The target is a divalent cation tolerance protein from Rhodobacterales: MPFLAFLVNCPDAAIADKIADTLIARRLVAVATRNPPTQSTFHWKGEVKHAQQHPLVLKTRPELRDLVEAEIARMHPYEVPPITRVTMEGSVEYLSWIANETSGGEQ

The starting antibody Fv, numbered sequentially along each chain: VH: QITLKESGPTLVKPTQTLTLTCSFSGFSLSDSNVGVGWIRQPPGKALEWLALINSRKPDAHTTSLKTRLTISKDTSKNQVVLTMTNMDPVDTATYYCARLLTTVTTGDYYFDIWGQGTTVTVSS VL: ELVLTQPPSVSAAPGQKVTISCSGSSSNFGYYFVSWYQQLPGTAPKLLIYDNNKRPSGIPDRFSGSKSGTSATLGITGLQTGDEADYYCGTDELGTDGRVFGGGTELTVL

Predicted starting complex, target first:
């Protein structure tokens, strides 16, 4: 199964930091990358909306897919959190590092 | 210093609604890293988590009792209120409120300071 | 639903060491953080250990915690008669705001 990157837009920096810090500390992800704040434009209930968002990229092993998504949803303030999941390839050494850092216990 | 104290009736009849108040000092529920939870303990039995409330998310309740429990807060009075409907003799227990603290770096929750508890007897 | 299982009782003599286990029913228990609570007879619970192995201020270092695999352990060295109490492990259930306690362990100091 391919390794995963989660793309999560957060409403503010504090939420993005809490999600990142929690998932790293629990070893549910190997890396959490904060991207610069951005603007999103989208349709919502018949209107065009504009919002500033704080993007977060989270990388993990495939076995943790459902647990990581559930934990993000728990911490995210939206009823339908904007979580996008993509499959990724990488060097053997990089993917091995991700697997090792997400093994679920102290190493 | 941080304190919590439970108050409410000590005797209720079956089918009645129990209302318990947790009055606390030394912290505020406007702090995103703290909450208040309710835990009960029937005589001679284990701790059972009931509900919690904090500043960031809607309240949470134990699944088995979710239709009977309501938790609310009054941040200006430093109070949290638990309401439990349709009381039954099996609900006889000591009821605790406790501060729920979040570890900043992990987002984990634990109960760091507990009230003394109030014993509620459900009897005809 | 996560279930935390503890032995119902343990005993040891004053001055000795005892351990109390807490087993999680989930294969993902390795990703959980465990807290431990002491309940002396007739009193409210008191936090002993949080985040698996950290002690709050005022808890002596003869109380320790560890976690590995699907099990967490509370260790108590230099047992005193005042340590006679019920001990509970607790954790969150990942993906929810729910909290779970173990069934408790009665420590007797003989």
């Amino acid at each position: 199964m391919p390794f995963l990157a989660f793309l999560v837009n957060c409403p503010d920096a504090a939420i993005a930091d809490k999600i990142a810090d929690t998932l790293i500390a629990r070893r549910l992800v190997a890396v959490a990358t904060r991207n610069p704040p951005t603007q999103s434009t989208f349709h919502w209930k018949g209107e065009v909306k504009h919002a500033q968002q704080h993007p977060l990229v989270l990388k993990t092993r495939p076995e943790l897919r459902d647990l990581v998504e559930a934990e993000i949803a728990r911490m995210h303030p939206y009823e339908v959190p904007p979580i996008t999941r993509v499959t990724m390839e990488g060097s053997v050494e990089y993917l091995s590092w991700i697997a090792n850092e997400t093994s679920g216990g102290e190493q | 210093q941080i304190t919590l104290k439970e108050s409410g009736p000590t005797l209720v009849k079956p089918t009645q609604t129990l209302t318990l108040t947790c009055s606390f000092s030394g912290f505020s529920l406007s702090d995103s890293n703290v909450g208040v939870g309710w835990i009960r303990q029937p005589p001679g039995k284990a701790l059972e988590w009931l509900a919690l409330i904090n500043s960031r998310k809607p309240d949470a309740h134990t699944t088995s009792l979710k239709t009977r429990l309501t938790i609310s807060k009054d941040t200006s009075k430093n109070q949290v209120v638990l309401t439990m409907t349709n009381m039954d003799p099996v609900d006889t227990a000591t009821y605790y409120c406790a501060r729920l603290l979040t570890t900043v770096t992990t987002g984990d929750y634990y109960f760091d300071i507990w009230g003394q508890g109030t014993t509620v007897t459900v009897s005809s | 639903e996560l279930v935390l299982t503890q032995p119902p009782s343990v005993s040891a003599a004053p001055g000795q060491k005892v351990t109390i286990s807490c087993s999680g029913s989930s294969s993902n228990f390795g990703y959980y953080f465990v807290s431990w609570y002491q309940q002396l007879p007739g009193t409210a619970p008191k936090l002993l250990i949080y985040d698996n192995n950290k002690r709050p201020s005022g808890i002596p270092d003869r109380f320790s915690g560890s976690k590995s695999g699907t099990s967490a352990t509370l260790g108590i060295t230099g047992l005193q008669t005042g340590d006679e109490a019920d001990y509970y492990c607790g954790t969150d259930e990942l993906g929810t705001d729910g909290r779970v306690f173990g069934g408790g362990t009665e420590l007797t100091v003989l």

Every structure and binding verdict here comes from computation, not measurement.

The first mutant carries heavy-chain p.Thr106Asn and light-chain p.Tyr31Ile and p.Leu94Gln. Thr106 contacts target Thr22 and Ala25, and Leu94 rests against target Arg26 and Leu67. Tyr31 hydrogen-bonds to target Arg26 and Thr102 while nestling among Arg27, Leu28, Leu64 and Thr102 to Gly104. This mutant will presumably bind far more weakly than the parent sequence, the best design so far. No reliable pose emerges, though losing the well-connected tyrosine is a plausible cause.

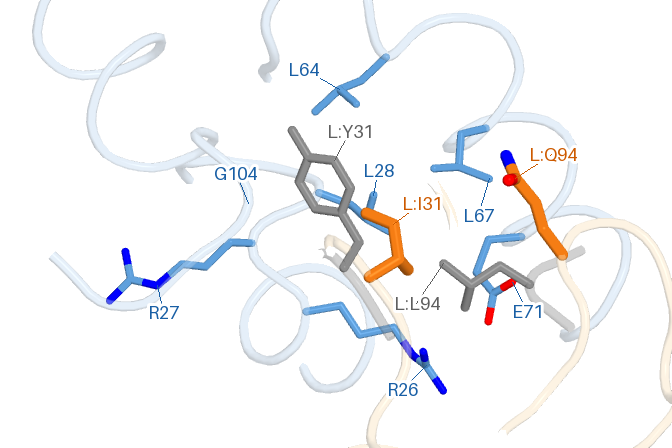
Light-chain p.Tyr31Ile and p.Leu94Gln are overlaid on the parent pose near target Arg26, Leu28 and Leu67, with old side chains gray, new ones orange and the target blue. The close-ups each come from a single predicted structure, whose polar contacts are dashed; only those that persist from model to model count as bonds in the text.

Next come heavy-chain p.Lys57Val and light-chain p.Tyr31Trp and p.Thr96Glu. Lys57 hydrogen-bonds to the target backbone at Ala73, Arg74 and His76, Tyr31 fills its niche, and Thr96 grazes target Arg74. Predicted binding is severely impaired. The complex cannot be placed confidently; tryptophan may be too large for the niche, and valine cannot make lysine's side-chain bonds.

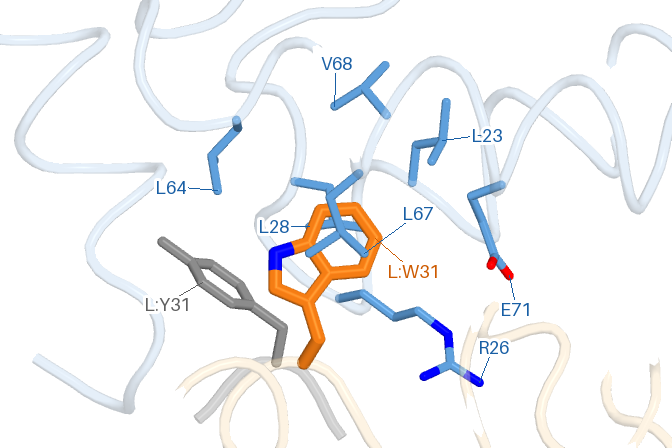
Light-chain p.Tyr31Trp is overlaid on the parent pose near target Leu28, Leu64 and Leu67.

Heavy-chain p.Gly107Thr and p.Asp108Arg accompany light-chain p.Asp97Ala. The Gly107 backbone bonds to target Thr22, while Asp108 and Asp97 form salt bridges with target Arg26 and Arg74, respectively. The binder is expected to attach much less firmly. Its pose is uncertain, but removing two acids and adding a positive charge near these arginines is probably unfavorable.

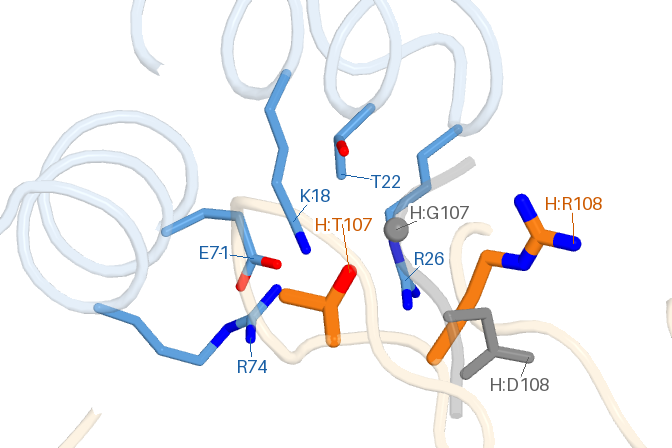
Heavy-chain p.Gly107Thr and p.Asp108Arg are overlaid on the parent pose near target Thr22, Arg26 and Arg74.

Another mutant combines heavy-chain p.Tyr109Ile with light-chain p.Asn28Tyr and p.Tyr31His. Tyr109 brushes target Lys18 and Arg74, Asn28 touches target Leu67, and Tyr31 occupies its niche. The modelled interaction is strengthened, making this the parent sequence. Tyr28 covers target Leu64 and Leu67 and bonds to the Glu63 backbone. His31 gives up target Thr102 but bonds to the Arg26 and Arg27 backbones, while Ile109 only grazes target Arg74. Either new ring could explain the gain.

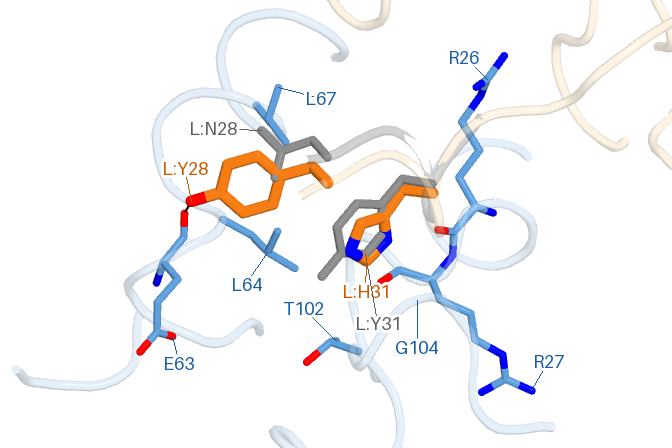
Light-chain p.Tyr31His and p.Asn28Tyr appear with target Arg26, Arg27, Glu63, Leu64 and Leu67.

Now consider light-chain p.Asn52Ser, p.Asp92Asn and p.Glu93Leu. Of the old residues, only Asp92 engages the target steadily, pairing with its Arg26 near its like-charged Glu71. The predicted verdict is roughly neutral, so the parent sequence stays. Asn92 loses the salt bridge and light-chain Phe33 loses its packing, but Ser52 bonds to target Gln107 and heavy-chain Asp108 picks up target Arg26. These shifts may cancel.

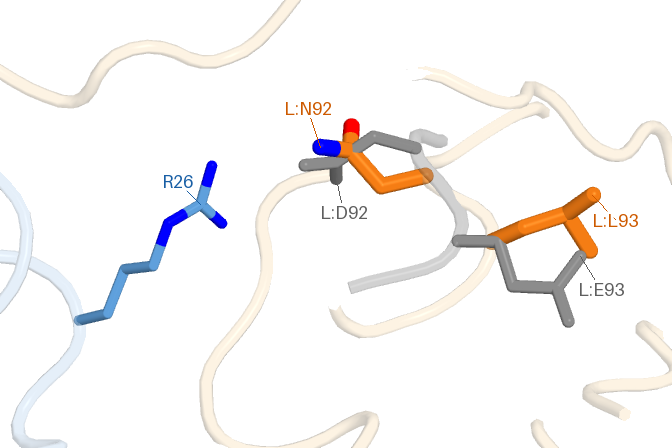
Light-chain p.Asp92Asn and p.Glu93Leu appear with target Arg26.

Light-chain p.Tyr28His, p.Gly30Asn and p.His31Lys alter a single loop. Tyr28 covers the target leucines, Gly30 skims target Gly104, and His31 holds the target backbone. This mutant will presumably bind much more weakly than the parent sequence. No dependable pose is found; flexible lysine may substitute poorly for a compact ring, and His28 offers less nonpolar surface.

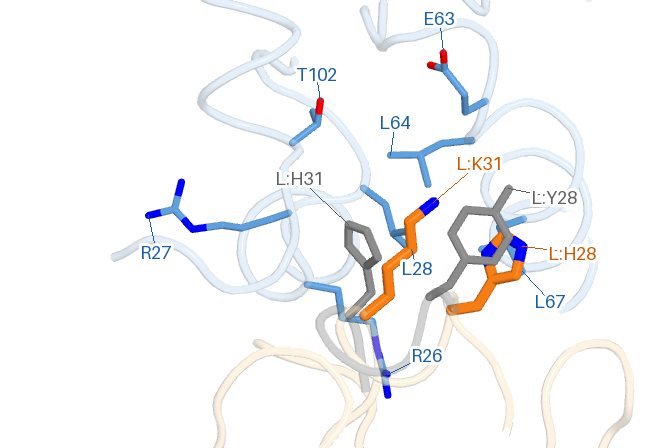
Light-chain p.His31Lys and p.Tyr28His are overlaid on the parent pose near target Arg26, Leu64 and Leu67.

Heavy-chain p.Thr105Asn joins light-chain p.His31Trp and p.Phe33Glu. Thr105 lightly touches target Asp21, Thr22 and Ala25, His31 sits in the niche, and Phe33 lies against target Ala25 and Arg26. Computed binding is greatly impaired. With the pose unresolved, crowding by tryptophan and loss of phenylalanine's packing are only suspects.

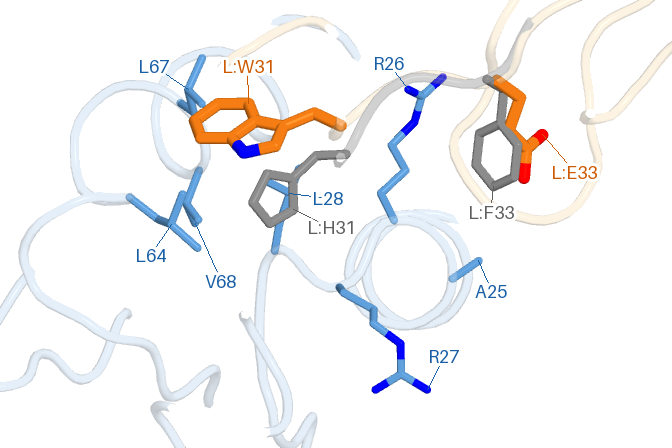
Light-chain p.His31Trp and p.Phe33Glu are overlaid on the parent pose near target Ala25, Arg26 and Leu28.

The next mutant has heavy-chain p.Val104Thr and light-chain p.Tyr28Asn and p.His31Arg. Val104 grazes target Lys18 and Thr22, while Tyr28 and His31 both contact target Leu64. The binder is predicted to attach far less firmly. No trustworthy pose results. Asn28 was tolerated in the starting design, so suspicion leans toward Arg31, a positive charge beside target Arg26 and Arg27.

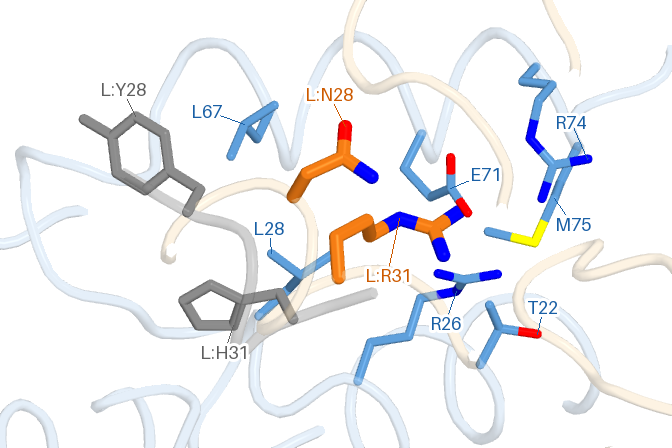
Light-chain p.His31Arg and p.Tyr28Asn are overlaid on the parent pose near target Arg26, Leu28 and Leu67.

Heavy-chain p.Asp59Pro and light-chain p.Asn52Ser and p.Gly98Lys all replace residues without lasting target contacts. The predicted interaction is strengthened, and all three enter the parent sequence. The new residues make no lasting contacts either. Elsewhere, heavy-chain Val104 settles against target Lys18, heavy-chain Gly107 bonds to target Thr22, and light-chain Gly69 bonds to target Gly105. The benefit may be indirect, through loop shape.

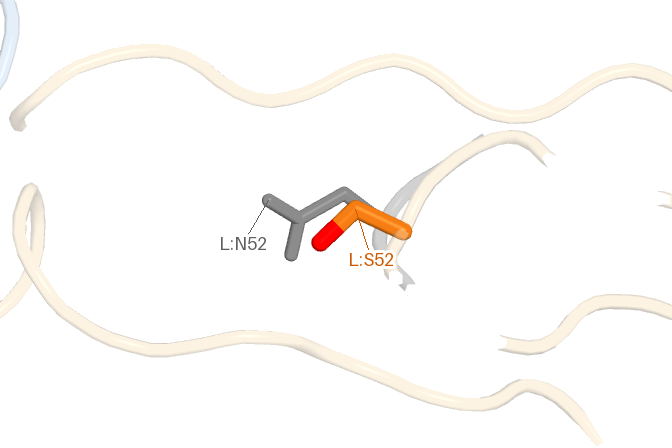
Light-chain p.Asn52Ser is shown with no target residue close enough to draw.

Heavy-chain p.Asn33Glu comes with light-chain p.His31Thr and p.Asp92Tyr. Asn33 hydrogen-bonds to target Lys18, while His31 and Asp92 both hold target Arg26. The computed verdict is a large loss. Glu33 forms a salt bridge with target Lys18, and Tyr92 bonds to target Arg26, Glu71 and Arg74. Thr31, however, keeps only its backbone bond to target Arg26 and contact with Leu28, suggesting that new bonds elsewhere cannot offset an underfilled niche.

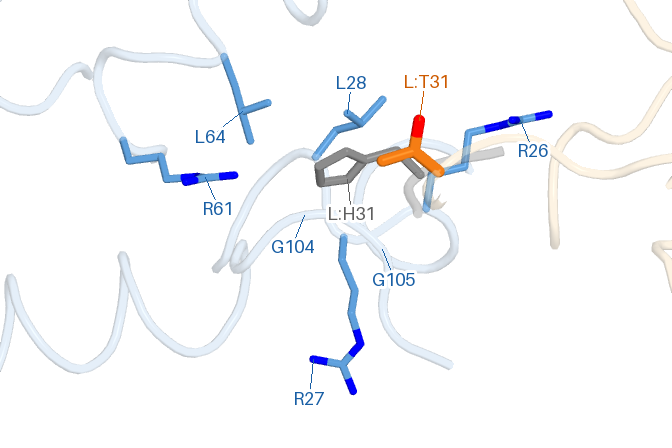
Light-chain p.His31Thr appears with target Arg26, Arg27, Leu28 and Leu64.

Take heavy-chain p.Asp108Asn with light-chain p.Asp92Glu and p.Lys98Pro. Asp108 now only brushes target Arg26, Asp92 pairs with it, and Lys98 has no steady partner. This mutant will presumably bind far more weakly than the parent sequence. Glu92 keeps the salt bridge, but heavy-chain Asn33 and Val104 release target Lys18, and light-chain His31 leaves target Gly104. Contacts at the changed positions do not explain the drop; proline might distort its loop.

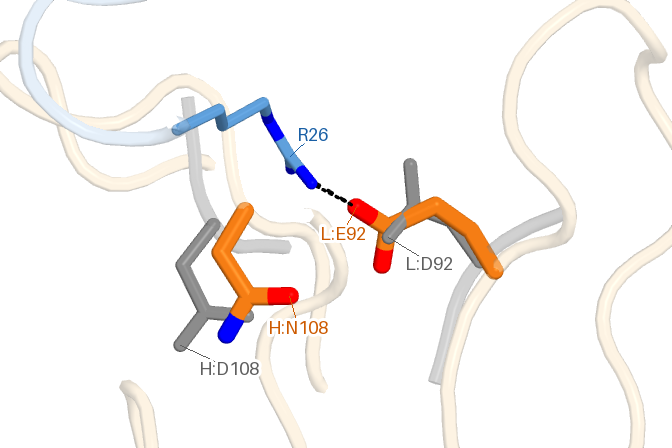
Light-chain p.Asp92Glu and heavy-chain p.Asp108Asn appear with target Arg26.

Heavy-chain p.Asn33Asp and p.Asn54Gln are combined with light-chain p.Arg99Tyr. Asn33 bonds to target Lys18, Asn54 lacks a stable contact, and Arg99 lies near the like-charged target Arg74. Predicted binding is essentially unchanged, and the parent sequence stays. Asp33 forms a salt bridge with target Lys18 and Tyr99 removes a likely repulsion, perhaps balanced by contacts lost at heavy-chain Lys57, Val104 and Gly107.

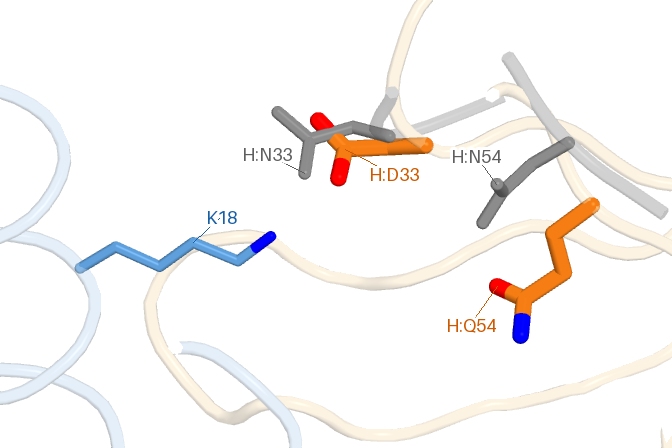
Heavy-chain p.Asn33Asp and p.Asn54Gln appear with target Lys18.

Light-chain p.His31Arg, p.Tyr32His and p.Gly95Phe follow. His31 fills the niche, Tyr32 skims target Arg26, and the Gly95 backbone bonds to target Glu71. The binder is expected to attach much less firmly. No convincing pose appears; arginine may again be repelled, and phenylalanine may not fit where glycine did.

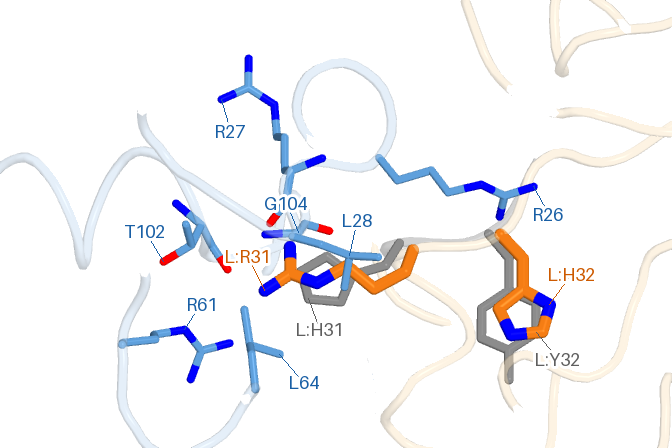
Light-chain p.His31Arg and p.Tyr32His are overlaid on the parent pose near target Arg26, Arg27 and Leu28.

Heavy-chain p.Asn54Gln and p.Arg56Asp accompany light-chain p.Asp92Asn. Neither heavy-chain residue currently holds the target, while Asp92 pairs with target Arg26 near Glu71. The modelled interaction is strengthened, and this becomes the parent sequence. Gln54 and Asp56 find no steady partners, and Asn92 only grazes target Arg26 and Arg74, but the heavy-chain Gly107 backbone gains a bond to target Arg74. Less repulsion from target Glu71 may help, although Asn92 and Gln54 each appeared in neutral mutants, so Asp56 or the combination may matter.

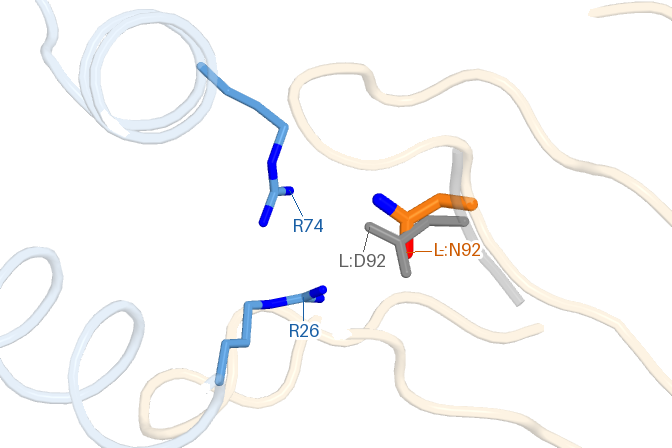
Light-chain p.Asp92Asn appears with target Arg26 and Arg74.

Heavy-chain p.Thr105Leu, p.Thr106Asp and p.Gly107Tyr change adjacent residues. Thr105 skims the target helix around Thr22, Thr106 contacts target Ala25 and Arg26, and the Gly107 backbone bonds to target Thr22, Arg26 and Arg74. The predicted verdict is a loss. Leu105 meets target Asp21, and Asp106 forms salt bridges with target Lys18 and Arg74. Yet Tyr107 keeps only the backbone bond to target Arg26, and heavy-chain Asn33 loses target Lys18. Glycine probably lets this loop fit more closely.

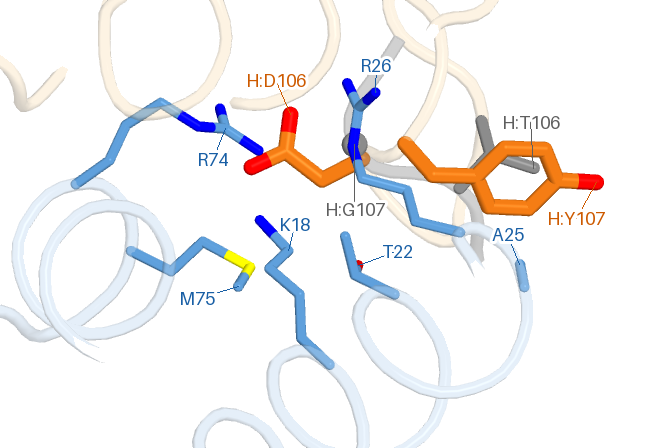
Heavy-chain p.Gly107Tyr and p.Thr106Asp appear with target Lys18, Thr22, Arg26 and Arg74.

The best design carries heavy-chain p.Asn54Gln, p.Arg56Asp, p.Asp59Pro and p.Tyr109Ile, with light-chain p.Asn28Tyr, p.Tyr31His, p.Asn52Ser, p.Asp92Asn and p.Gly98Lys. It is predicted to bind far better than the start, and its interface is modelled with moderate confidence.

Its sequence is: VH: QITLKESGPTLVKPTQTLTLTCSFSGFSLSDSNVGVGWIRQPPGKALEWLALIQSDKPPAHTTSLKTRLTISKDTSKNQVVLTMTNMDPVDTATYYCARLLTTVTTGDIYFDIWGQGTTVTVSS VL: ELVLTQPPSVSAAPGQKVTISCSGSSSYFGHYFVSWYQQLPGTAPKLLIYDSNKRPSGIPDRFSGSKSGTSATLGITGLQTGDEADYYCGTNELGTDKRVFGGGTELTVL

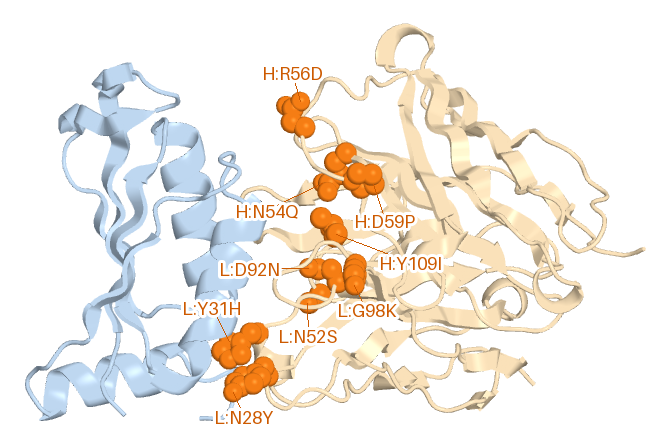
The final complex shows the target in pale blue, the binder in pale orange and the changed side chains as orange spheres.

No change was tested alone, so the lessons are inferences. On the light chain, the predictions favor histidine or tyrosine at position 31, beside target Arg26 to Leu28. Nonpolar surfaces from Tyr28, Phe33 and Leu94 cover target Ala25, Arg26, Leu64 and Leu67. The Gly95 backbone meets target Glu71, and acidic Asp97 pairs with target Arg74, whereas the salt bridge from position 92 is dispensable. On the heavy chain, they favor Val104, Thr106 and a flexible Gly107 presenting backbone to target Thr22, Arg26 and Arg74, supported by polar Asn33 at target Lys18 and long Lys57 at the target Arg74 backbone.

The predictions disfavor mutants with tryptophan, lysine, arginine, isoleucine or threonine at light-chain 31, larger side chains at light-chain 92, or replacements for heavy-chain Gly107 or light-chain Gly95. Extra salt bridges bring no predicted gain when existing packing and backbone bonds are lost along the way.